# Variations on a minibinder for a PspA/IM30 family protein

The target is a PspA/IM30 family protein from a Gemmatimonadales bacterium.

Target sequence: MTKSTLFDRLNQELADFGKKAQAALDEGKLQIELLRYRRKQDNAARDLGLLVHRRERGGDFEQRRMDALLLRLDDLGKEISRLEGQIAEARSQRAASGAGAQGAPAEPGVPTAAP

Starting binder: PSNREILEEFLAIAKAPLSFEEFLDRFEKFFEKHEKSPFFGVAFADAMSPVEEGNPDVAIEMIQRMIDEGAETPEEAHRIAEEVAEEAAAQ

Predicted structure:
Amino acid sequence: MTKSTLFDRLNQELADFGKKAQAALDEGKLQIELLRYRRKQDNAARDLGLLVHRRERGGDFEQRRMDALLLRLDDLGKEISRLEGQIAEARSQRAASGAGAQGAPAEPGVPTAAP
Amino acid sequence: PSNREILEEFLAIAKAPLSFEEFLDRFEKFFEKHEKSPFFGVAFADAMSPVEEGNPDVAIEMIQRMIDEGAETPEEAHRIAEEVAEEAAAQ
Repeated sequence: MTKSTLFDRLNQELADFGKKAQAALDEGKLQIELLRYRRKQDNAARDLGLLVHRRERGGDFEQRRMDALLLRLDDLGKEISRLEGQIAEARSQRAASGAGAQGAPAEPGVPTAAP
Repeated sequence: PSNREILEEFLAIAKAPLSFEEFLDRFEKFFEKHEKSPFFGVAFADAMSPVEEGNPDVAIEMIQRMIDEGAETPEEAHRIAEEVAEEAAAQ
């Protein structure tokens, strides 16, 4: 193997390794954030459950707090879905960096028809 | 620190009697401490996937098996994590 060929292989291996490591690190950061948001969602759901229990036991005038909790759950659900999508993309980028052509289908020739 | 010491630190955090917020703060600092290690990056991302899906025992098994098998490279860590994930899905 010539020196030029060896250096080309080493440089390619270092570049591929860097992309895979960066994708894994990106995924790790998003996973931590997802856990924080899921904890917030669990806390809000628990608060809603306690509020519903209190209402069914004769409590009054809790509608404003219930409405706020429902909006909070809506917002948390959106953020969790966004993070899950970002994690899936980061995971896909990690797979593409290491073995991305493996079994990947050809891009379909589906035309985009926009109004 | 050695790759084994990194994996042992992961288990120590995962098993510590911490509040959830302390747990996440410890994992965030743990991530920042080792973010330049490719071995850590791959092992962490693979193990955190079952944690965020609500299956932390699968993550602990991944890390413990990496320790038991003496994983030294990111590829070895990933292969072990995939094997554990496949075994868990079969159950």

Every structure and binding outcome described here is computed, and none has been measured.

## Binder helix 2 and its neighbours

How does p.Glu28Val + p.Phe31Glu affect the starting design? Binder Glu28 forms a salt bridge with target Arg36, while binder Phe31 lies against target Leu25, Gly28, Lys29 and Ile32.

Prediction: The mutant is predicted to bind more weakly, and the starting design remains the current lead. No reliable pose emerges. Losing a charge pair and placing a carboxylate on a largely nonpolar patch could both hurt, but their effects cannot be separated.

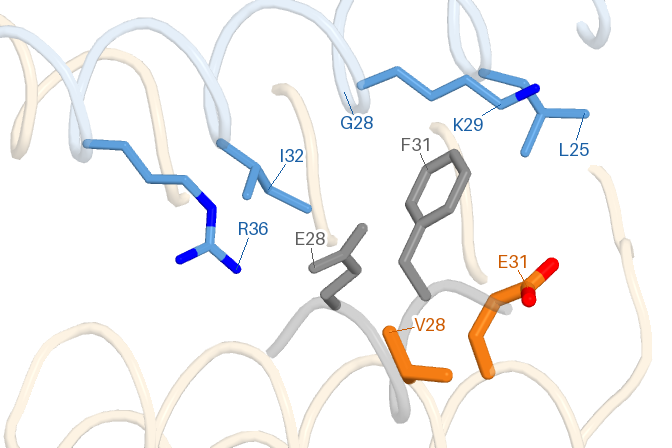
The p.Glu28Val + p.Phe31Glu mutant laid onto the earlier pose, with old side chains gray, new ones orange, and target Leu25, Gly28, Lys29, Ile32 and Arg36 blue. Each close-up shows one of several predicted models, with close polar atoms joined by dashes; the text counts only contacts that most of the models share.

What follows from p.Phe31Trp + p.Val51Gly? Binder Phe31 covers the patch around target Gly28, and binder Val51 only grazes target Leu35.

Prediction: Weaker binding is predicted, and the binder cannot be placed with confidence. Tryptophan may be too large for the patch, or glycine may destabilize helix 3.

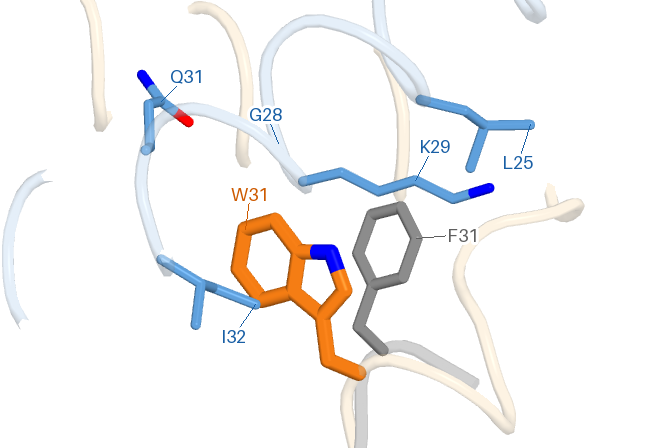
The p.Phe31Trp change laid onto the earlier pose beside target Leu25, Gly28, Lys29 and Ile32.

What does p.Leu24Ile + p.Gly41Val do? Binder Leu24 rests on target Leu35 and Arg36, while Gly41, in binder helix 3, hardly reaches target Ala24 and Leu25.

Prediction: This mutant is predicted to bind more tightly and becomes the current lead. Ile24 keeps the same partners, Val41 packs against target Ala21, Ala24 and Leu25, and binder Glu28 gains contact with target Ile32. Valine plausibly fills a hydrophobic gap, although neither change is tested alone.

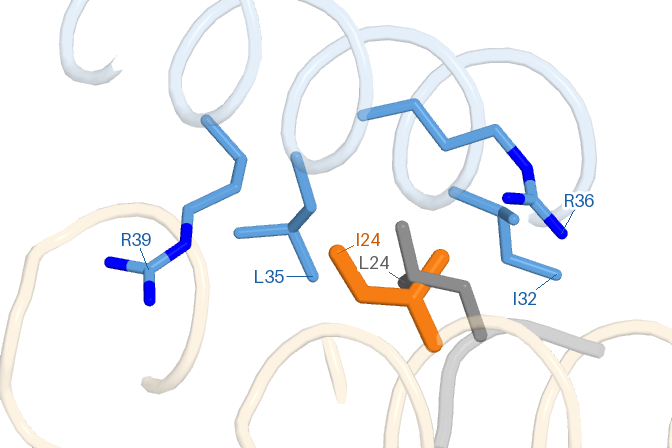
The p.Leu24Ile change among target Ile32, Leu35, Arg36 and Arg39.

## Around target Arg91

How does p.Glu52Tyr compare with the current lead? Binder Glu52 makes a backbone hydrogen bond with target Arg38 and a salt bridge with target Arg91.

Prediction: The mutant is predicted to bind far more weakly, with no dependable pose. Tyrosine removes the charge, but its bulky, rigid ring may be the greater difficulty.

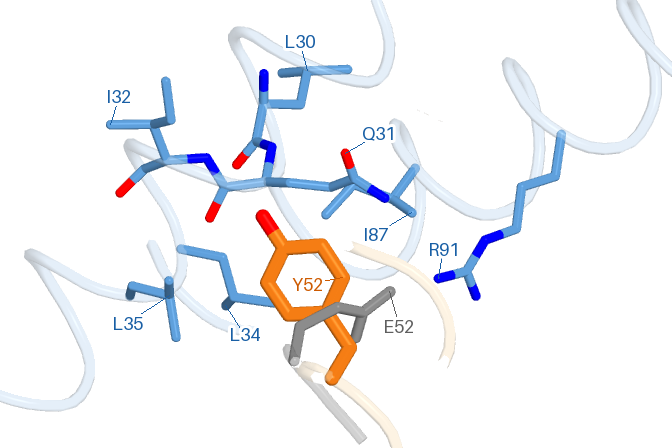
The p.Glu52Tyr change laid onto the earlier pose near target Gln31, Leu34, Leu35 and Arg91.

What happens with p.Ser49Leu? Binder Ser49 is hydrogen-bonded to target Arg91.

Prediction: Far weaker binding is expected. The binder adopts a different pose, in which Leu49 has no consistent target contact. A large nonpolar side chain probably fits poorly in the original polar site.

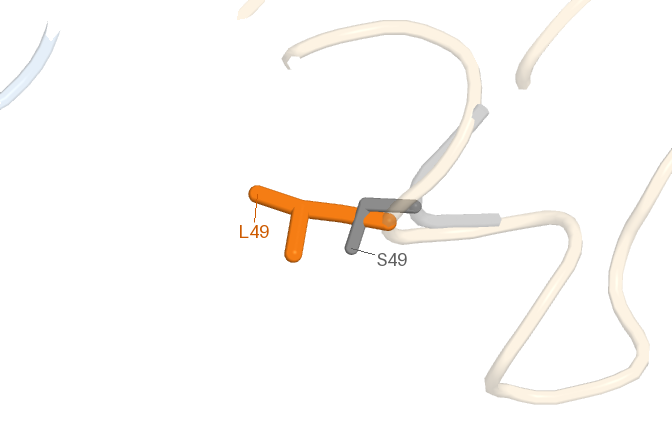
The p.Ser49Leu change, with the old binder laid onto the new pose and no target residue near enough to draw.

## Around target Arg39

What is the effect of p.Phe20Glu + p.Glu21Asp? Both binder residues lean on target Arg39, and Glu21 also pairs with its charge.

Prediction: The pair is predicted to bind far more weakly. The pose changes, with Glu20 forming a salt bridge to target Arg9 and Asp21 just brushing it. The added acid may favor this competing site, but neither change can be blamed individually.

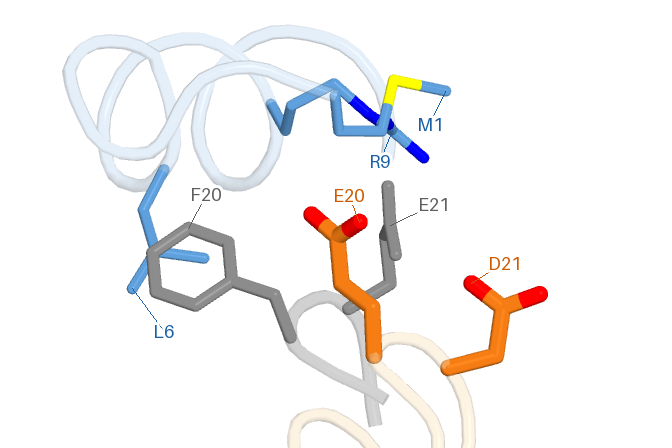
The p.Phe20Glu + p.Glu21Asp changes near target Met1, Leu6 and Arg9, with the old binder laid onto the new pose.

What about p.Glu21Asp alone? It shortens the binder acid that touches and forms a salt bridge with target Arg39.

Prediction: Tighter binding is predicted, and Asp21 joins the current lead. It preserves both interactions with Arg39, while binder Glu52 picks up target Leu34. A shorter side chain may lose less flexibility in making the same bridge. The preceding loss therefore seems to involve Glu20 in that setting.

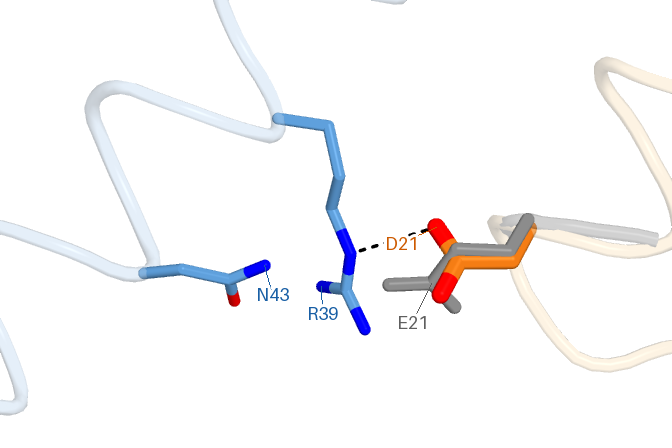
The p.Glu21Asp change beside target Arg39 and Asn43.

How does p.Ile24Tyr fare? Binder Ile24 sits against target Leu35 and Arg36.

Prediction: This mutant is predicted to bind far more weakly. Tyr24 contacts target Leu35 and Arg39. Despite some new packing elsewhere, binder Asp25 loses its bridge to target Arg36, and binder Glu52 loses its contacts with target Leu34 and Arg38. The large ring seems to push the helices out of alignment.

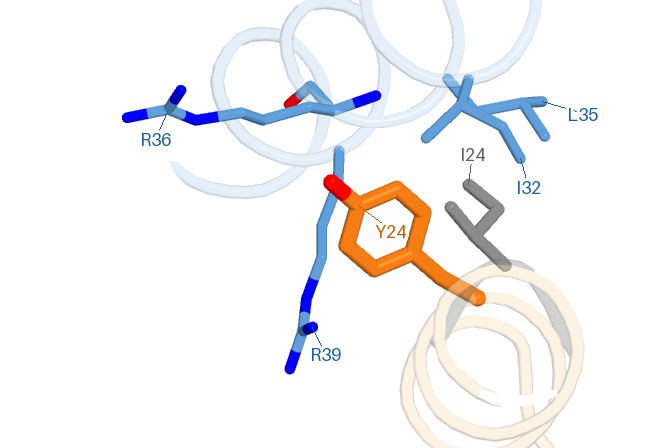
The p.Ile24Tyr change near target Ile32, Leu35, Arg36 and Arg39, with the old binder laid onto the new pose.

## The margins of the interface

What does p.Asp46Trp bring? Binder Asp46 forms a salt bridge with target Arg94.

Prediction: Binding is predicted to be far weaker, and no trustworthy pose is found. The likely costs are the lost charge pair and the bulk of the indole.

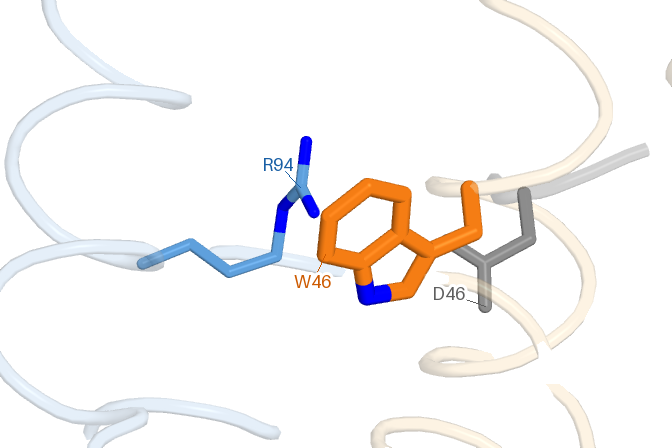
The p.Asp46Trp change beside target Arg94.

How does the design respond to p.Phe27Val? Binder Phe27 makes only glancing contact with target Ile32.

Prediction: The mutant is predicted to bind more tightly and is carried forward. Val27 still only skims Ile32, while binder Phe20 gains packing against target Leu35. Local contacts do not explain the gain, though helix 2 may settle differently.

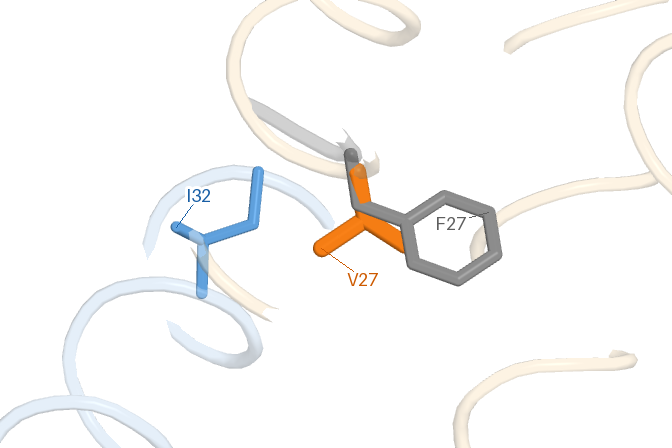
The p.Phe27Val change beside target Ile32.

What results from p.Ser49Gly? Binder Ser49 still has its hydrogen bond to target Arg91.

Prediction: Predicted binding is about the same, so the current lead keeps serine. Gly49 lightly touches target Gln31 and Arg91; binder Phe20 gains contact with target Arg38, and binder Asp25 a bridge to target Arg39. Alongside the leucine mutant, this suggests that small size matters more here than the hydrogen bond.

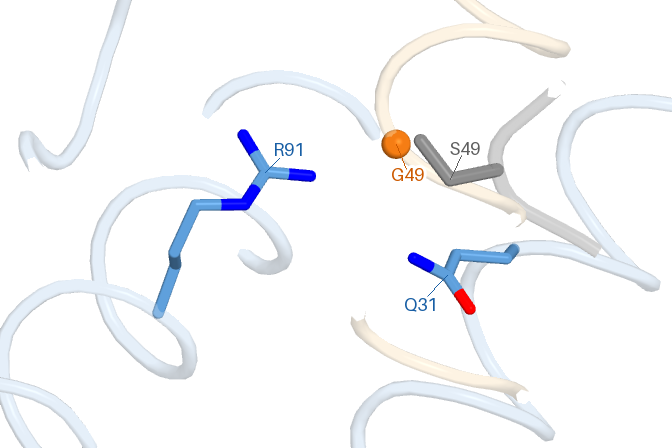
The p.Ser49Gly change near target Gln31 and Arg91.

## The middle of binder helix 3

What is expected of p.Ala45Val? Binder Ala45 nestles against target Ala24 and Glu27 and makes a backbone hydrogen bond with target Gln31.

Prediction: It is predicted to bind more weakly. Val45 retains Glu27 and the hydrogen bond but loses Ala24, and binder Met48 comes away from Gln31. A branched side chain probably holds the helices too far apart.

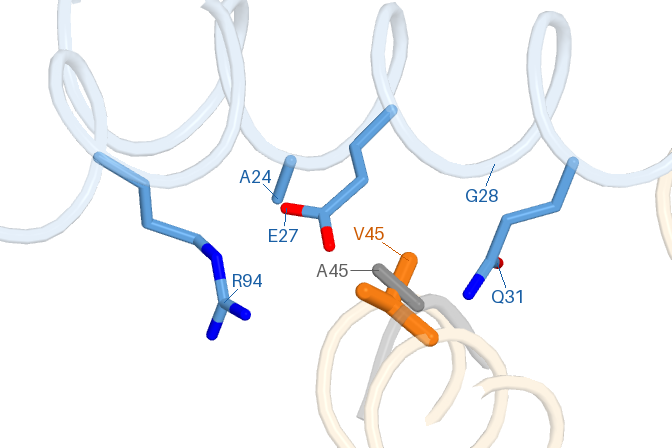
The p.Ala45Val change among target Ala24, Glu27, Gly28 and Gln31.

How does p.Val42Gln + p.Ala45Met turn out? Binder Val42 is barely in reach of target Ala24 and Arg94, while Ala45 has the contacts just described.

Prediction: Far weaker binding is predicted. Gln42 only grazes Arg94. Met45 touches target Ala24, Glu27 and Arg94 but lacks the Gln31 hydrogen bond, and binder Pro74 leaves target Phe17. Crowding at position 45 would fit both mutants, although Gln42 may contribute.

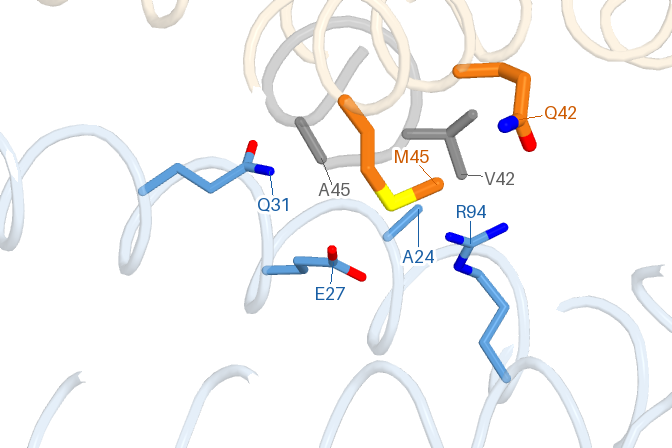
The p.Val42Gln + p.Ala45Met changes near target Ala24, Glu27, Gln31 and Arg94.

What does p.Phe44Glu do? The ring of binder Phe44 covers target Gly28 and Ile32.

Prediction: The mutant is predicted to bind more weakly. Glu44 makes only faint contact with target Gly28, Gln31 and Ile32. A carboxylate is presumably a poor cover for this nonpolar surface.

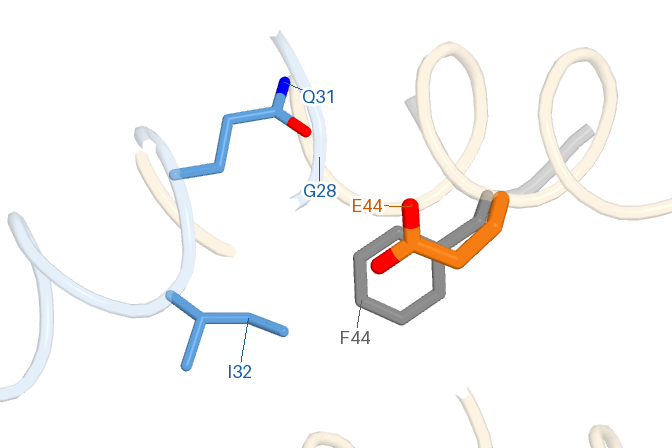
The p.Phe44Glu change beside target Gly28, Gln31 and Ile32.

## Around target Leu34 and Leu35

What comes of p.Phe44Leu + p.Glu52Leu? Binder Phe44 lies on target Gly28 and Ile32. Binder Glu52 now touches target Leu34 and has a hydrogen bond to Gln31, a backbone bond with Arg38 and a bridge to Arg91.

Prediction: Predicted binding is essentially unchanged, and the current lead stands. Leu52 packs against target Gln31, Leu34 and Leu35 and keeps the backbone bond, whereas Leu44 merely brushes Gln31. Among other shifts, binder Ile24 loses target Arg36. Better packing at 52 may offset poorer packing at 44.

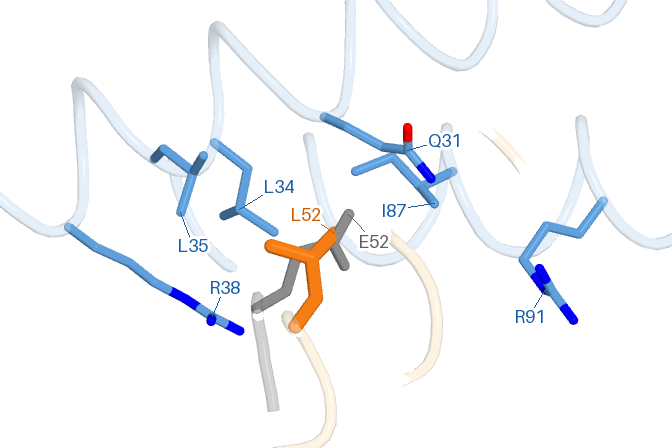
The p.Glu52Leu change among target Gln31, Leu34, Leu35, Arg38 and Arg91.

What happens with p.Phe20Glu + p.Glu52Leu? Binder Phe20 rests on target Leu35 and Arg39, and binder Glu52 has the same four partners.

Prediction: This mutant is predicted to bind more tightly and becomes the current lead. Leu52 repeats its contacts, this time with Phe44 retained, though binder Met48 loses target Gln31. Glu20 packs and forms a salt bridge with target Arg39, despite the like charge of nearby target Asp42. Leucine plausibly suits the two target leucines, but neither change is isolated. Since Glu20 earlier accompanies a large loss, its effect appears to depend on context.

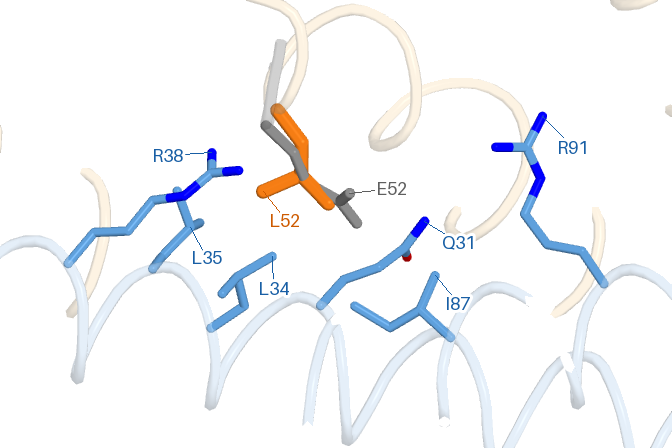
The p.Glu52Leu change in this mutant, with target Gln31, Leu34, Leu35, Arg38 and Arg91.

## The whole interface

The best design carries p.Phe20Glu + p.Glu21Asp + p.Leu24Ile + p.Phe27Val + p.Gly41Val + p.Glu52Leu. It is predicted to bind far more tightly than the start, with a confidently modelled interface.

Final binder: PSNREILEEFLAIAKAPLSEDEFIDRVEKFFEKHEKSPFFVVAFADAMSPVLEGNPDVAIEMIQRMIDEGAETPEEAHRIAEEVAEEAAAQ

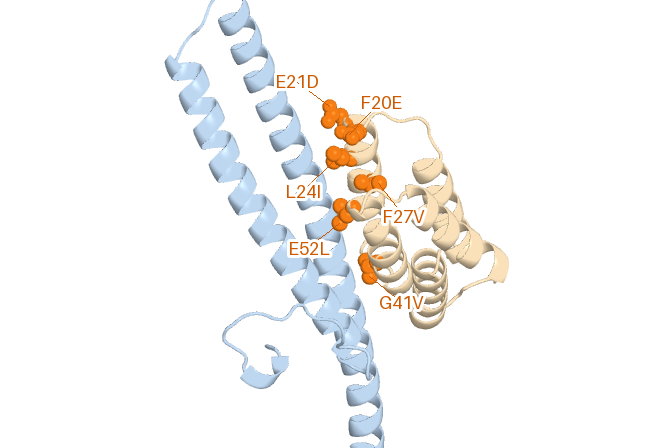
The final complex, with the target pale blue, the binder pale orange and side chains that differ from the start as orange spheres.

The predictions favor nonpolar cover along the target helix from Phe17 to Leu35. Binder Pro38 and Pro74 meet target Phe17, and binder Phe31 and Phe44 lay aromatic rings over target Gly28 and Ile32. Moderate aliphatic side chains at binder positions 24, 41 and 52 complete the strip, with valine preferred to phenylalanine at nearby 27. Acids line its edges: binder Glu20 and Asp21 face target Arg39, binder Glu28 faces target Arg36, and binder Asp46 faces target Arg94.

The predictions also favor small residues at binder positions 45 and 49. They disfavor bulky aromatics at 24, 46 and 52, and charge in place of the central phenylalanines.